# Packing against a methionine-rich helix: a minibinder for a polyhydroxyalkanoic acid system protein

The target is a polyhydroxyalkanoic acid system protein from Gammaproteobacteria, possibly one domain of it. No laboratory binding data lie behind this account; structures and effects alike were computed.

Target sequence: MSSLCIKRQHTMAPDKLKSEVEALADKLVDKFGGSYQWEGDKIRYAYSGGVKASVACTPKDVQVDVELGMMMSMLKGKIKSEVEGYLDKHIT

The binder is a helical minibinder of 85 residues.

Starting binder sequence: SEEERRRREEEEFRRIFRRFMRELRRYDPELYRLALRVYRRAHRILDDNYDIYANFAYLYYYYKRRRGARRAIERYLRYLLRVLA

The predicted pose of the binder on its target:
Amino acid sequence: MSSLCIKRQHTMAPDKLKSEVEALADKLVDKFGGSYQWEGDKIRYAYSGGVKASVACTPKDVQVDVELGMMMSMLKGKIKSEVEGYLDKHIT
Amino acid sequence: SEEERRRREEEEFRRIFRRFMRELRRYDPELYRLALRVYRRAHRILDDNYDIYANFAYLYYYYKRRRGARRAIERYLRYLLRVLA
Repeated sequence: MSSLCIKRQHTMAPDKLKSEVEALADKLVDKFGGSYQWEGDKIRYAYSGGVKASVACTPKDVQVDVELGMMMSMLKGKIKSEVEGYLDKHIT
Repeated sequence: SEEERRRREEEEFRRIFRRFMRELRRYDPELYRLALRVYRRAHRILDDNYDIYANFAYLYYYYKRRRGARRAIERYLRYLLRVLA
């Protein structure tokens, strides 16, 4: 099992942040498969091949936590790059 | 040290990977070519030999112990090619 934790501060309105976070989840589904759903201010993403992630939105930051199964461990760097690249580009 | 243990583990995984590839080349050339394409792309893009070889060692373990493993491994390898594109 491998894990990632990526956190960024923001000054965005709640609706704007949630829109960008949902777009990130859509990108993960497009690239890696799986699905997601909202649970309050948190997205829960899962791919049955061995990816679980959550994207937690607060008034001041966004935190992405990813857990990877053994079959997905070699993709850790690519997943990290995709998430960080999105957040750095879209979270203000 | 933890670095030495990780290096020794990577060397062991690399040996397992080479055994896996030799078996595929001899007994399942089509799956061999697919596995080789995945390996080459992963090695170029990811630059993380430990995780690459560990993943293939896990695939070999799966391949040796499960009936019908070929189909699942092929689907997984094709998934990896798409993700690593």

The site poses a mixed chemical problem. Its centre is a helical stretch of the target rich in flexible, greasy side chains: Met70, Met71, Met72, Met74 and Leu75. Target Phe32 and Tyr47 add aromatic surface to one side. Yet Ser73 sits among the methionines, Lys31, Lys76 and Lys78 lie around them, and some backbone groups are open to hydrogen bonds. A binder must therefore cover oily surface without stranding polar groups.

The starting binder met this surface mainly with its helices 3 and 4, helped by Leu46 from helix 2. In each round below, one or two replacements were made in the reference, meaning the best design so far.

## Round 1: p.Asp51Asn

Asp51 sat on the binder's helix 3, against target Ser73 and Met74. The replacement kept nearly the same size and shape but removed the negative charge.

Benchmarked against the reference, the p.Asp51Asn variant was predicted to rank higher for binding, and it became the new reference. Asn51 still touched Ser73 but no longer Met74, and a hydrogen bond from the backbone of binder Val83 to target Lys31 disappeared. Contacts alone would not suggest a gain; a likely reason is that a neutral amide is easier to bury near methionine than a charged carboxylate.

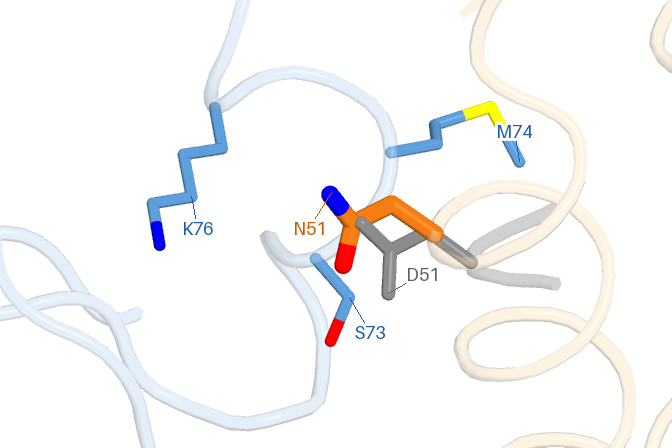
Close-up of p.Asp51Asn near target Ser73, Met74 and Lys76, with the old side chain in gray, the new one in orange and the target's residues in blue. Only one of the repeated predictions is pictured each time, with dashes for its possible hydrogen bonds; a bond that most other predictions lack is treated as absent in the text.

## Round 2: p.Asn55Ser + p.Leu59Met

Both residues lay on helix 3. The side chain of Asn55 hydrogen-bonded to the backbone of target Met71 and Met74 and rested on Met74, while Leu59 packed against Met71.

Together, the two replacements were predicted to make binding stronger, and both were carried forward. Ser55 hydrogen-bonded to the backbone of Met71, Ser73 and Met74 and also to the Ser73 side chain, while touching Met71 and Met74. Met59 kept the contact with Met71. The small hydroxyl of serine probably suited this crowded, partly polar spot, though the pair was not separated.

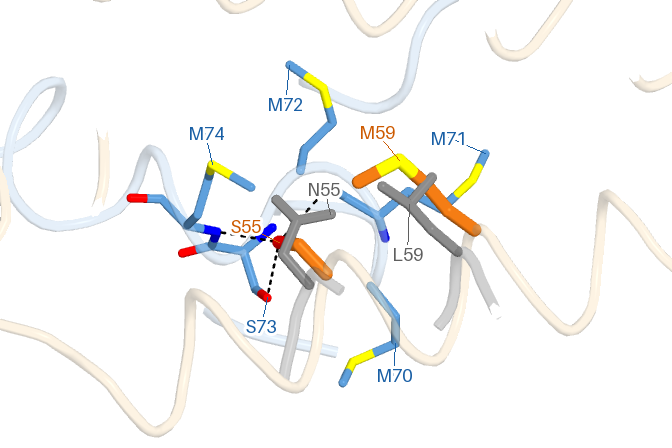
Close-up of p.Asn55Ser and p.Leu59Met near target Met70, Met71, Met72, Ser73 and Met74.

## Round 3: p.Ile52Trp + p.Tyr58Phe

Ile52, on helix 3, only grazed target Met74. Tyr58, further along the same helix, packed against Met70 and Met71. One replacement added a large aromatic ring; the other removed a hydroxyl.

Judged against the reference, this variant's hold on the target was predicted to be much looser, so neither replacement was kept. Trp52 now packed fully against Met74, and Phe58 held the same methionines as before. Even Asn51 and Ser55 gained hydrogen bonds, to target Ser2 and to the backbone of Met70. The contacts therefore do not explain the loss.

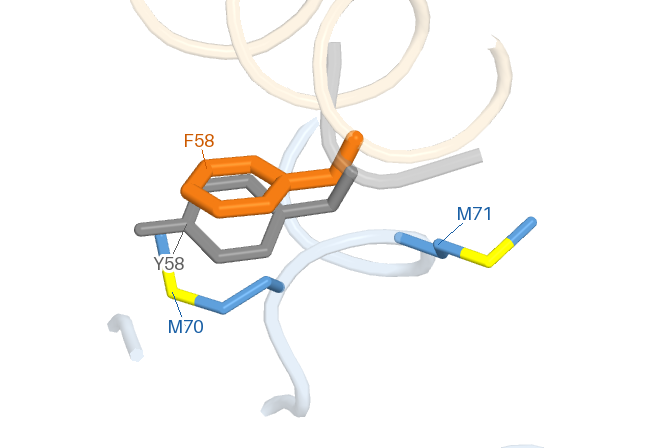
Close-up of p.Tyr58Phe near target Met70 and Met71.

## Round 4: p.Tyr58Trp

Here Tyr58, still resting on target Met70 and Met71, was replaced alone by a larger aromatic residue.

Under p.Tyr58Trp, predicted affinity for the target held about steady, and the reference stayed as it was. Trp58 packed against the same two methionines. With the contacts unchanged, the extra ring area seems to have added little.

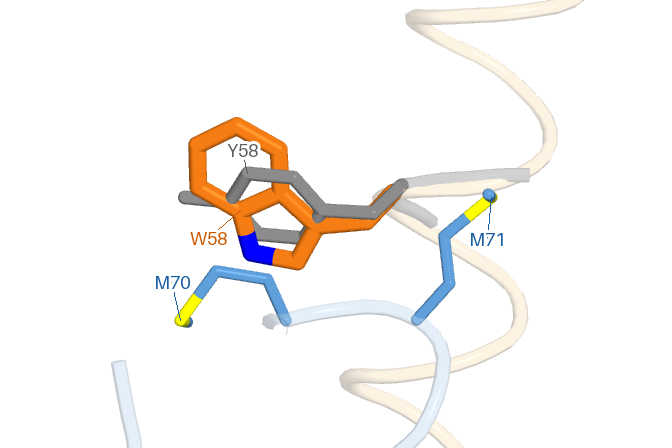
Close-up of p.Tyr58Trp near target Met70 and Met71.

## Round 5: p.Asn51Asp + p.Ser55Asn

This round put the starting residues back at two helix 3 positions. In the reference, the backbone of Asn51 hydrogen-bonded to target Ser73, which its side chain also touched. Ser55 held its network of hydrogen bonds to Met71, Ser73 and Met74.

Benchmarked against the reference, the double variant was predicted to rank far lower for binding, and it was set aside. Asp51 touched Ser73 and Met74 but lost the backbone hydrogen bond. Asn55 kept only its hydrogen bond to the backbone of Met71 and its packing on Met74. The lost hydrogen bonds are a plausible cause, but the two positions cannot be told apart.

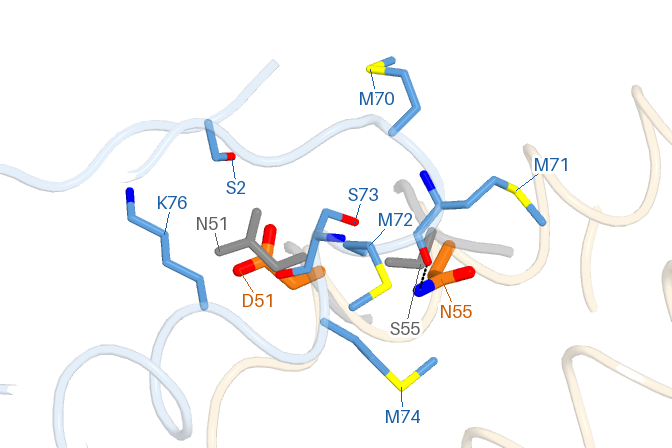
Close-up of p.Asn51Asp and p.Ser55Asn near target Ser2, Met70, Met71, Met72, Ser73, Met74 and Lys76.

## Round 6: p.Arg18Glu + p.Tyr79Leu

Arg18, on helix 1, had no steady contact with the target. Tyr79, on helix 4, hydrogen-bonded through its side chain to the backbone of target Phe32 and packed against Phe32, Tyr47 and Met72.

The pair was predicted to make binding weaker, and the reference was retained. Glu18 remained out of contact. Leu79 still covered Phe32 and Tyr47 but lost Met72 and the hydrogen bond; elsewhere, Tyr58 let go of Met71. Leucine has no polar group to replace the tyrosine hydroxyl, which may account for part of the loss.

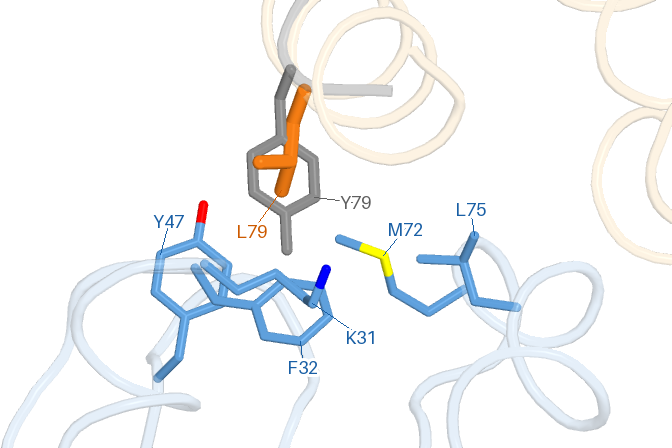
Close-up of p.Tyr79Leu near target Lys31, Phe32, Tyr47, Met72 and Leu75.

## Round 7: p.Tyr79Asn

The same Tyr79, with its aromatic packing and its hydrogen bond to Phe32, was now replaced alone by a small polar residue.

Judged against the reference, the p.Tyr79Asn variant's hold on the target was predicted to be much looser, and Tyr79 stayed. Asn79 hydrogen-bonded to target Tyr47, but the packing on Phe32, Tyr47 and Met72 was gone. Leu80 picked up Met72, while Val83 lost Lys78. A short amide probably cannot stand in for the broad tyrosine ring.

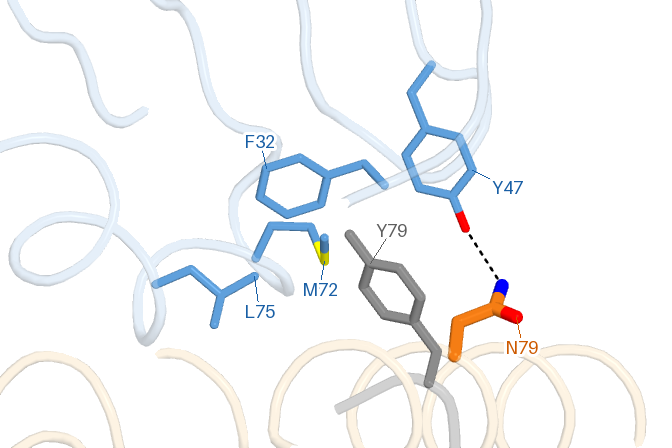
Close-up of p.Tyr79Asn near target Phe32, Tyr47, Met72 and Leu75.

## Round 8: p.Ala42Asp + p.Ser55Phe

Ala42, on helix 2, just brushed target Met74. Ser55 was the small hydrogen-bonding residue set among Met71, Ser73 and Met74.

Under this pair, predicted affinity for the target went down sharply, and the reference was unchanged. The model did not place either new side chain dependably, so no new contacts can be described. One plausible reason is that phenylalanine was too bulky for serine's place and could not make its hydrogen bonds, but the new charge at Asp42 may matter too.

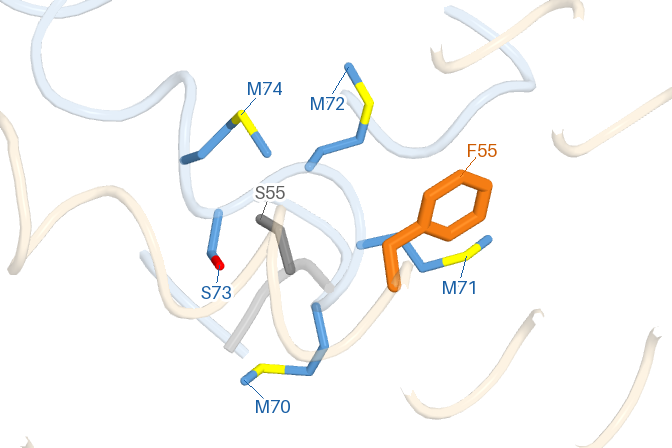
Close-up of p.Ser55Phe, laid onto the earlier design's pose, near target Met70, Met71, Met72, Ser73 and Met74.

## Round 9: p.Tyr76Trp + p.Leu84Gln

Both positions were on helix 4. The Tyr76 side chain hydrogen-bonded to the backbone of target Met71 and Met72 and packed on both residues; Leu84 packed on Leu75.

Benchmarked against the reference, the double variant was predicted to rank lower for binding, and it was not adopted. Trp76 kept both methionines and added Gly49, but without the hydrogen bonds. Gln84 merely skimmed Leu75 and Lys78. Val38 gained Met74, and Val83 lost Lys78. Putting a polar amide where leucine had met leucine may have contributed.

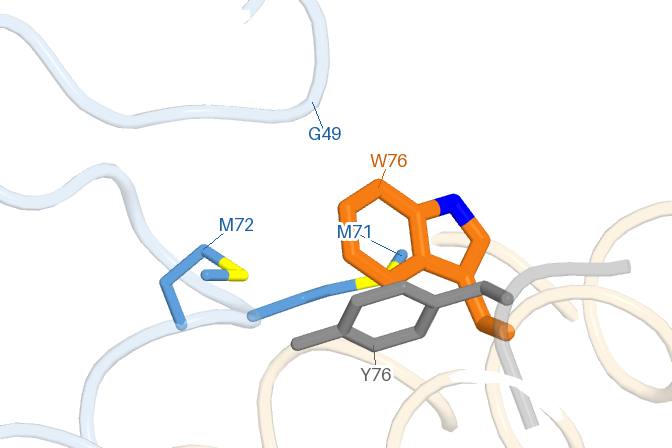
Close-up of p.Tyr76Trp near target Gly49, Met71 and Met72.

## Round 10: p.Ala54Arg + p.Val83Phe

Ala54, on helix 3, lay lightly beside target Met70 and Ser73. Val83, on helix 4, packed on Phe32, Leu75 and Lys78.

The pair was predicted to make binding far weaker, and the reference remained in place. Arg54 made only glancing contact with Met1, Met70 and Ser73. Phe83 kept Phe32 and Leu75 but lost Lys78. Hydrogen bonds from Asn51 to Ser73 and from Tyr79 to Phe32 also vanished, as did Tyr58's contact with Met71. The added bulk perhaps disturbed the neighbouring fit, though which replacement did so is unresolved.

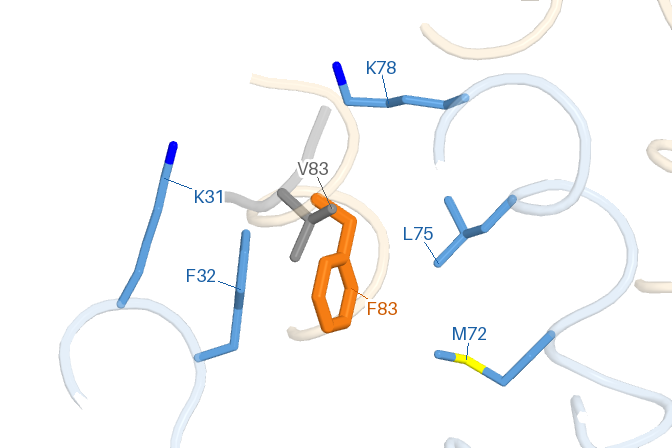
Close-up of p.Val83Phe near target Lys31, Phe32, Met72, Leu75 and Lys78.

## Round 11: p.His43Val + p.Tyr76Leu

His43, on helix 2, had no steady contact with the target. Tyr76 still hydrogen-bonded to the backbone of target Met71 and Met72 and packed against both.

Judged against the reference, this variant's hold on the target was predicted to be firmer, and both replacements were carried forward. Val43 still made no steady contact, and Leu76 packed only on Met71. With hydrogen bonds and a packing partner lost, the contacts do not explain the gain, nor can it be assigned to either residue.

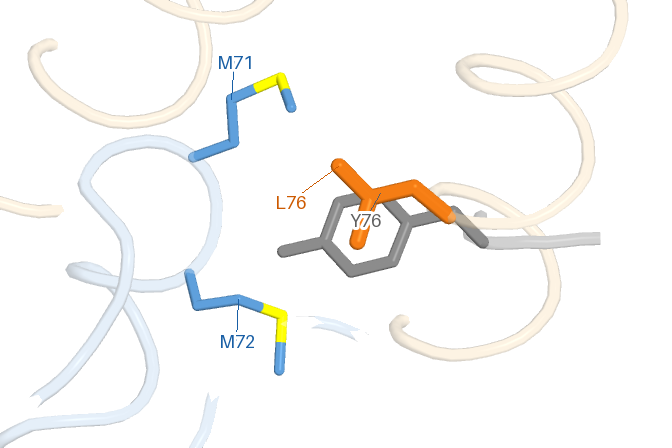
Close-up of p.Tyr76Leu near target Met71 and Met72.

## Round 12: p.Tyr79Gln + p.Leu84Ile

Tyr79 again supplied a hydrogen bond to the backbone of target Phe32 and packing on Phe32, Tyr47 and Met72. Leu84 now lay only lightly against Met74, Leu75 and Lys78.

Under this pair, predicted affinity for the target went down, so the reference stood. Gln79 kept the hydrogen bond but lost the packing, while Ile84 made the same light contacts as leucine. Leu46 gained Lys78, Leu76 gained Met72, and Arg82 hydrogen-bonded to the backbone of Lys31; Val83 lost Lys78. Glutamine's lack of an aromatic ring is the likelier weakness.

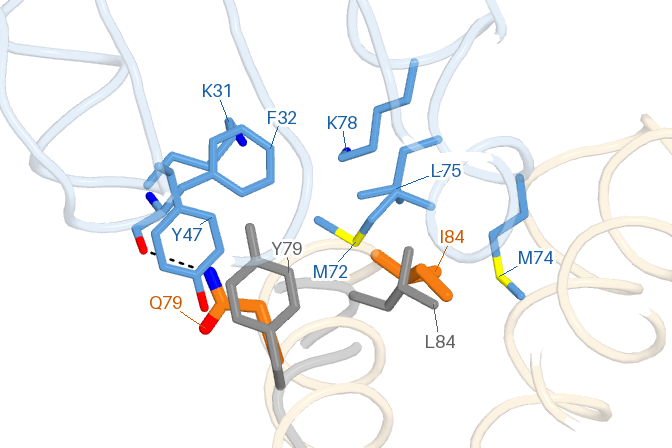
Close-up of p.Tyr79Gln and p.Leu84Ile near target Lys31, Phe32, Tyr47, Met72, Met74, Leu75 and Lys78.

## Round 13: p.Tyr79Trp + p.Leu80Val

Tyr79 held its usual place by Phe32, Tyr47 and Met72. Its helix 4 neighbour, Leu80, packed on target Met74 and Leu75.

Benchmarked against the reference, the double variant was predicted to rank far lower for binding, and it was dropped. Trp79 preserved the hydrogen bond and all the packing, and added Leu75. Val80 kept Leu75 but lost Met74, while Leu76 gained Met72. Valine's shorter side chain may be part of the reason, but the contacts hardly account for so large a drop.

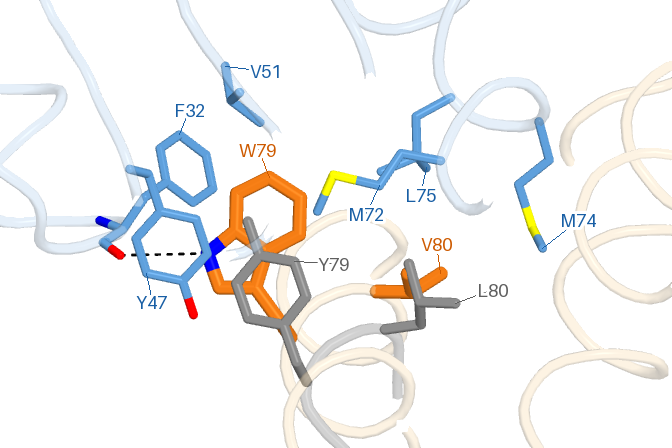
Close-up of p.Tyr79Trp and p.Leu80Val near target Phe32, Tyr47, Val51, Met72, Met74 and Leu75.

## Round 14: p.Leu80Glu

Leu80, packed on target Met74 and Leu75, was replaced alone by an acidic residue.

The p.Leu80Glu replacement was predicted to make binding far weaker, and Leu80 was kept. Glu80 had no reliable modelled position, so its contacts cannot be read. A negative charge is poorly suited to an oily pocket of methionine and leucine, which is the probable reason.

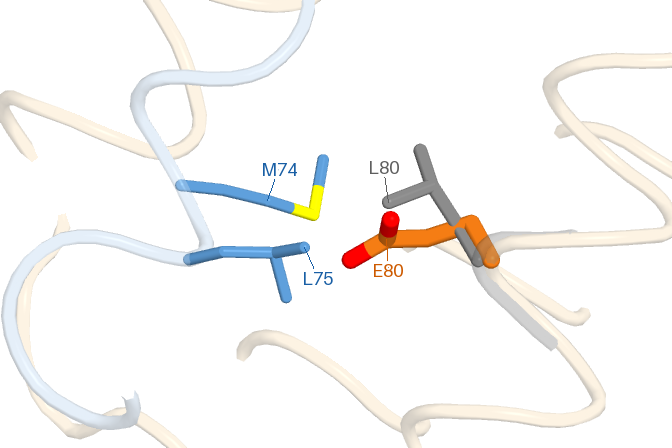
Close-up of p.Leu80Glu, laid onto the earlier design's pose, near target Met74 and Leu75.

## Round 15: p.Tyr58Gly

Tyr58, packed on target Met70 and Met71, was here stripped of its side chain altogether.

Judged against the reference, the p.Tyr58Gly variant's hold on the target was predicted to be neither clearly firmer nor looser, and the reference was kept. Gly58 barely reached the two methionines, but binder Phe13 and Tyr61 now packed on Met70. The backbone of Asn51 hydrogen-bonded to that of Met74 instead of to Ser73, and Ser55 lost its bond to Ser73. The neighbours may have made up for the missing ring.

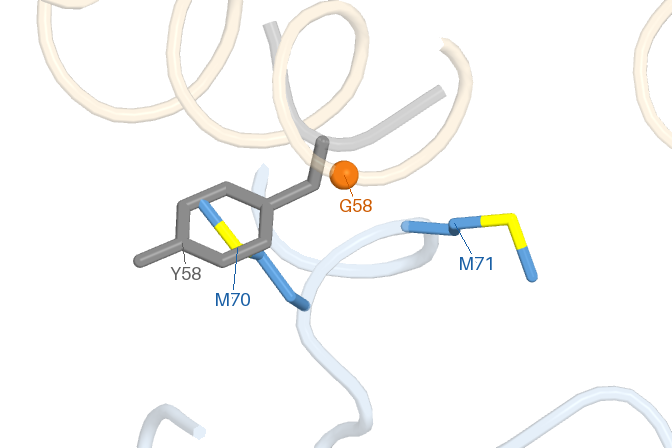
Close-up of p.Tyr58Gly near target Met70 and Met71.

## Round 16: p.Tyr58His

The tyrosine resting on target Met70 and Met71 was replaced by a smaller, more polar aromatic residue.

Under p.Tyr58His, predicted affinity for the target held about steady, and the reference was not replaced. His58 packed on the same methionines, consistent with a position that has little influence on the prediction.

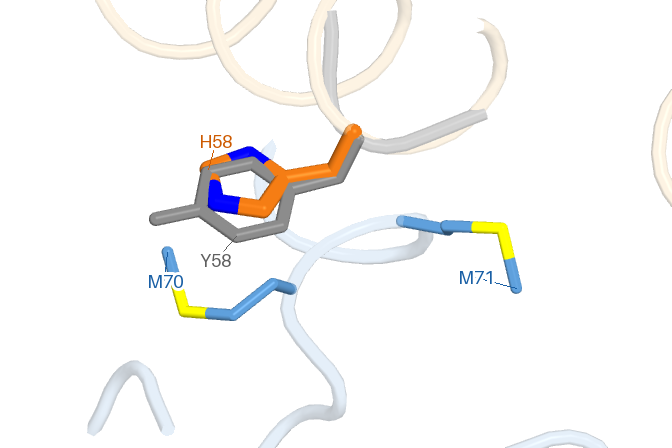
Close-up of p.Tyr58His near target Met70 and Met71.

## The resulting design

The best design overall was the reference set in Round 11. It carried p.His43Val + p.Asp51Asn + p.Asn55Ser + p.Leu59Met + p.Tyr76Leu and was predicted to bind far better than the starting binder.

Final binder sequence: SEEERRRREEEEFRRIFRRFMRELRRYDPELYRLALRVYRRAVRILDDNYNIYASFAYMYYYYKRRRGARRAIERLLRYLLRVLA

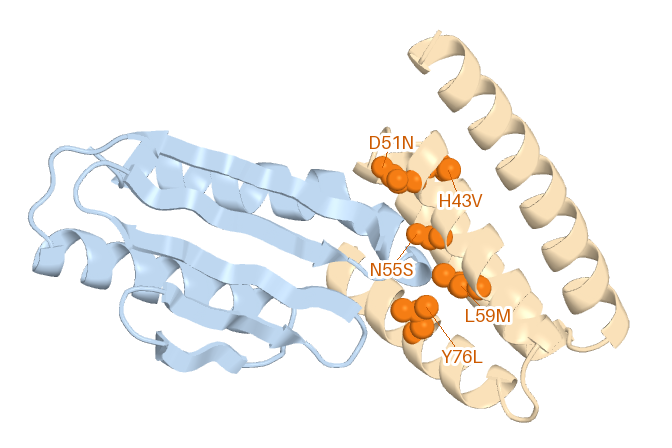
The whole final complex, with the target in pale blue, the binder in pale orange and the side chains that differ from the start shown as orange spheres.

## What this target wants from a binder

The predictions favor a greasy helical face with a few well-placed polar groups. Position 80 has the clearest demand: leucine against target Met74 and Leu75, with acidic glutamate strongly disfavored. Valine also fared badly there, but only alongside a change at position 79.

Position 79 favors tyrosine, which joins aromatic packing on Phe32, Tyr47 and Met72 to a hydrogen bond with the backbone of Phe32. Asparagine alone was far worse. Leucine, glutamine and tryptophan also came out behind, each in company with another replacement.

Near Ser73, the predictions favor neutral asparagine over aspartate at position 51. At position 55 they point to small, hydrogen-bonding serine over asparagine or phenylalanine, though no round tested that position alone. Methionine at 59 and leucine at 76 belong to the best design, but their separate contributions are unknown.

Position 58 is permissive: tryptophan, glycine and histidine all matched tyrosine. The failure of phenylalanine there came with tryptophan at 52, which makes the latter the stronger suspect and bulk at 52 a risk. Keeping valine at 83 and leucine at 84 is also the safer course, since the replacements tried there accompanied losses, though none was isolated. Above all, the predictions advise against placing charge in the methionine-leucine surface, and against judging a replacement by its contacts alone.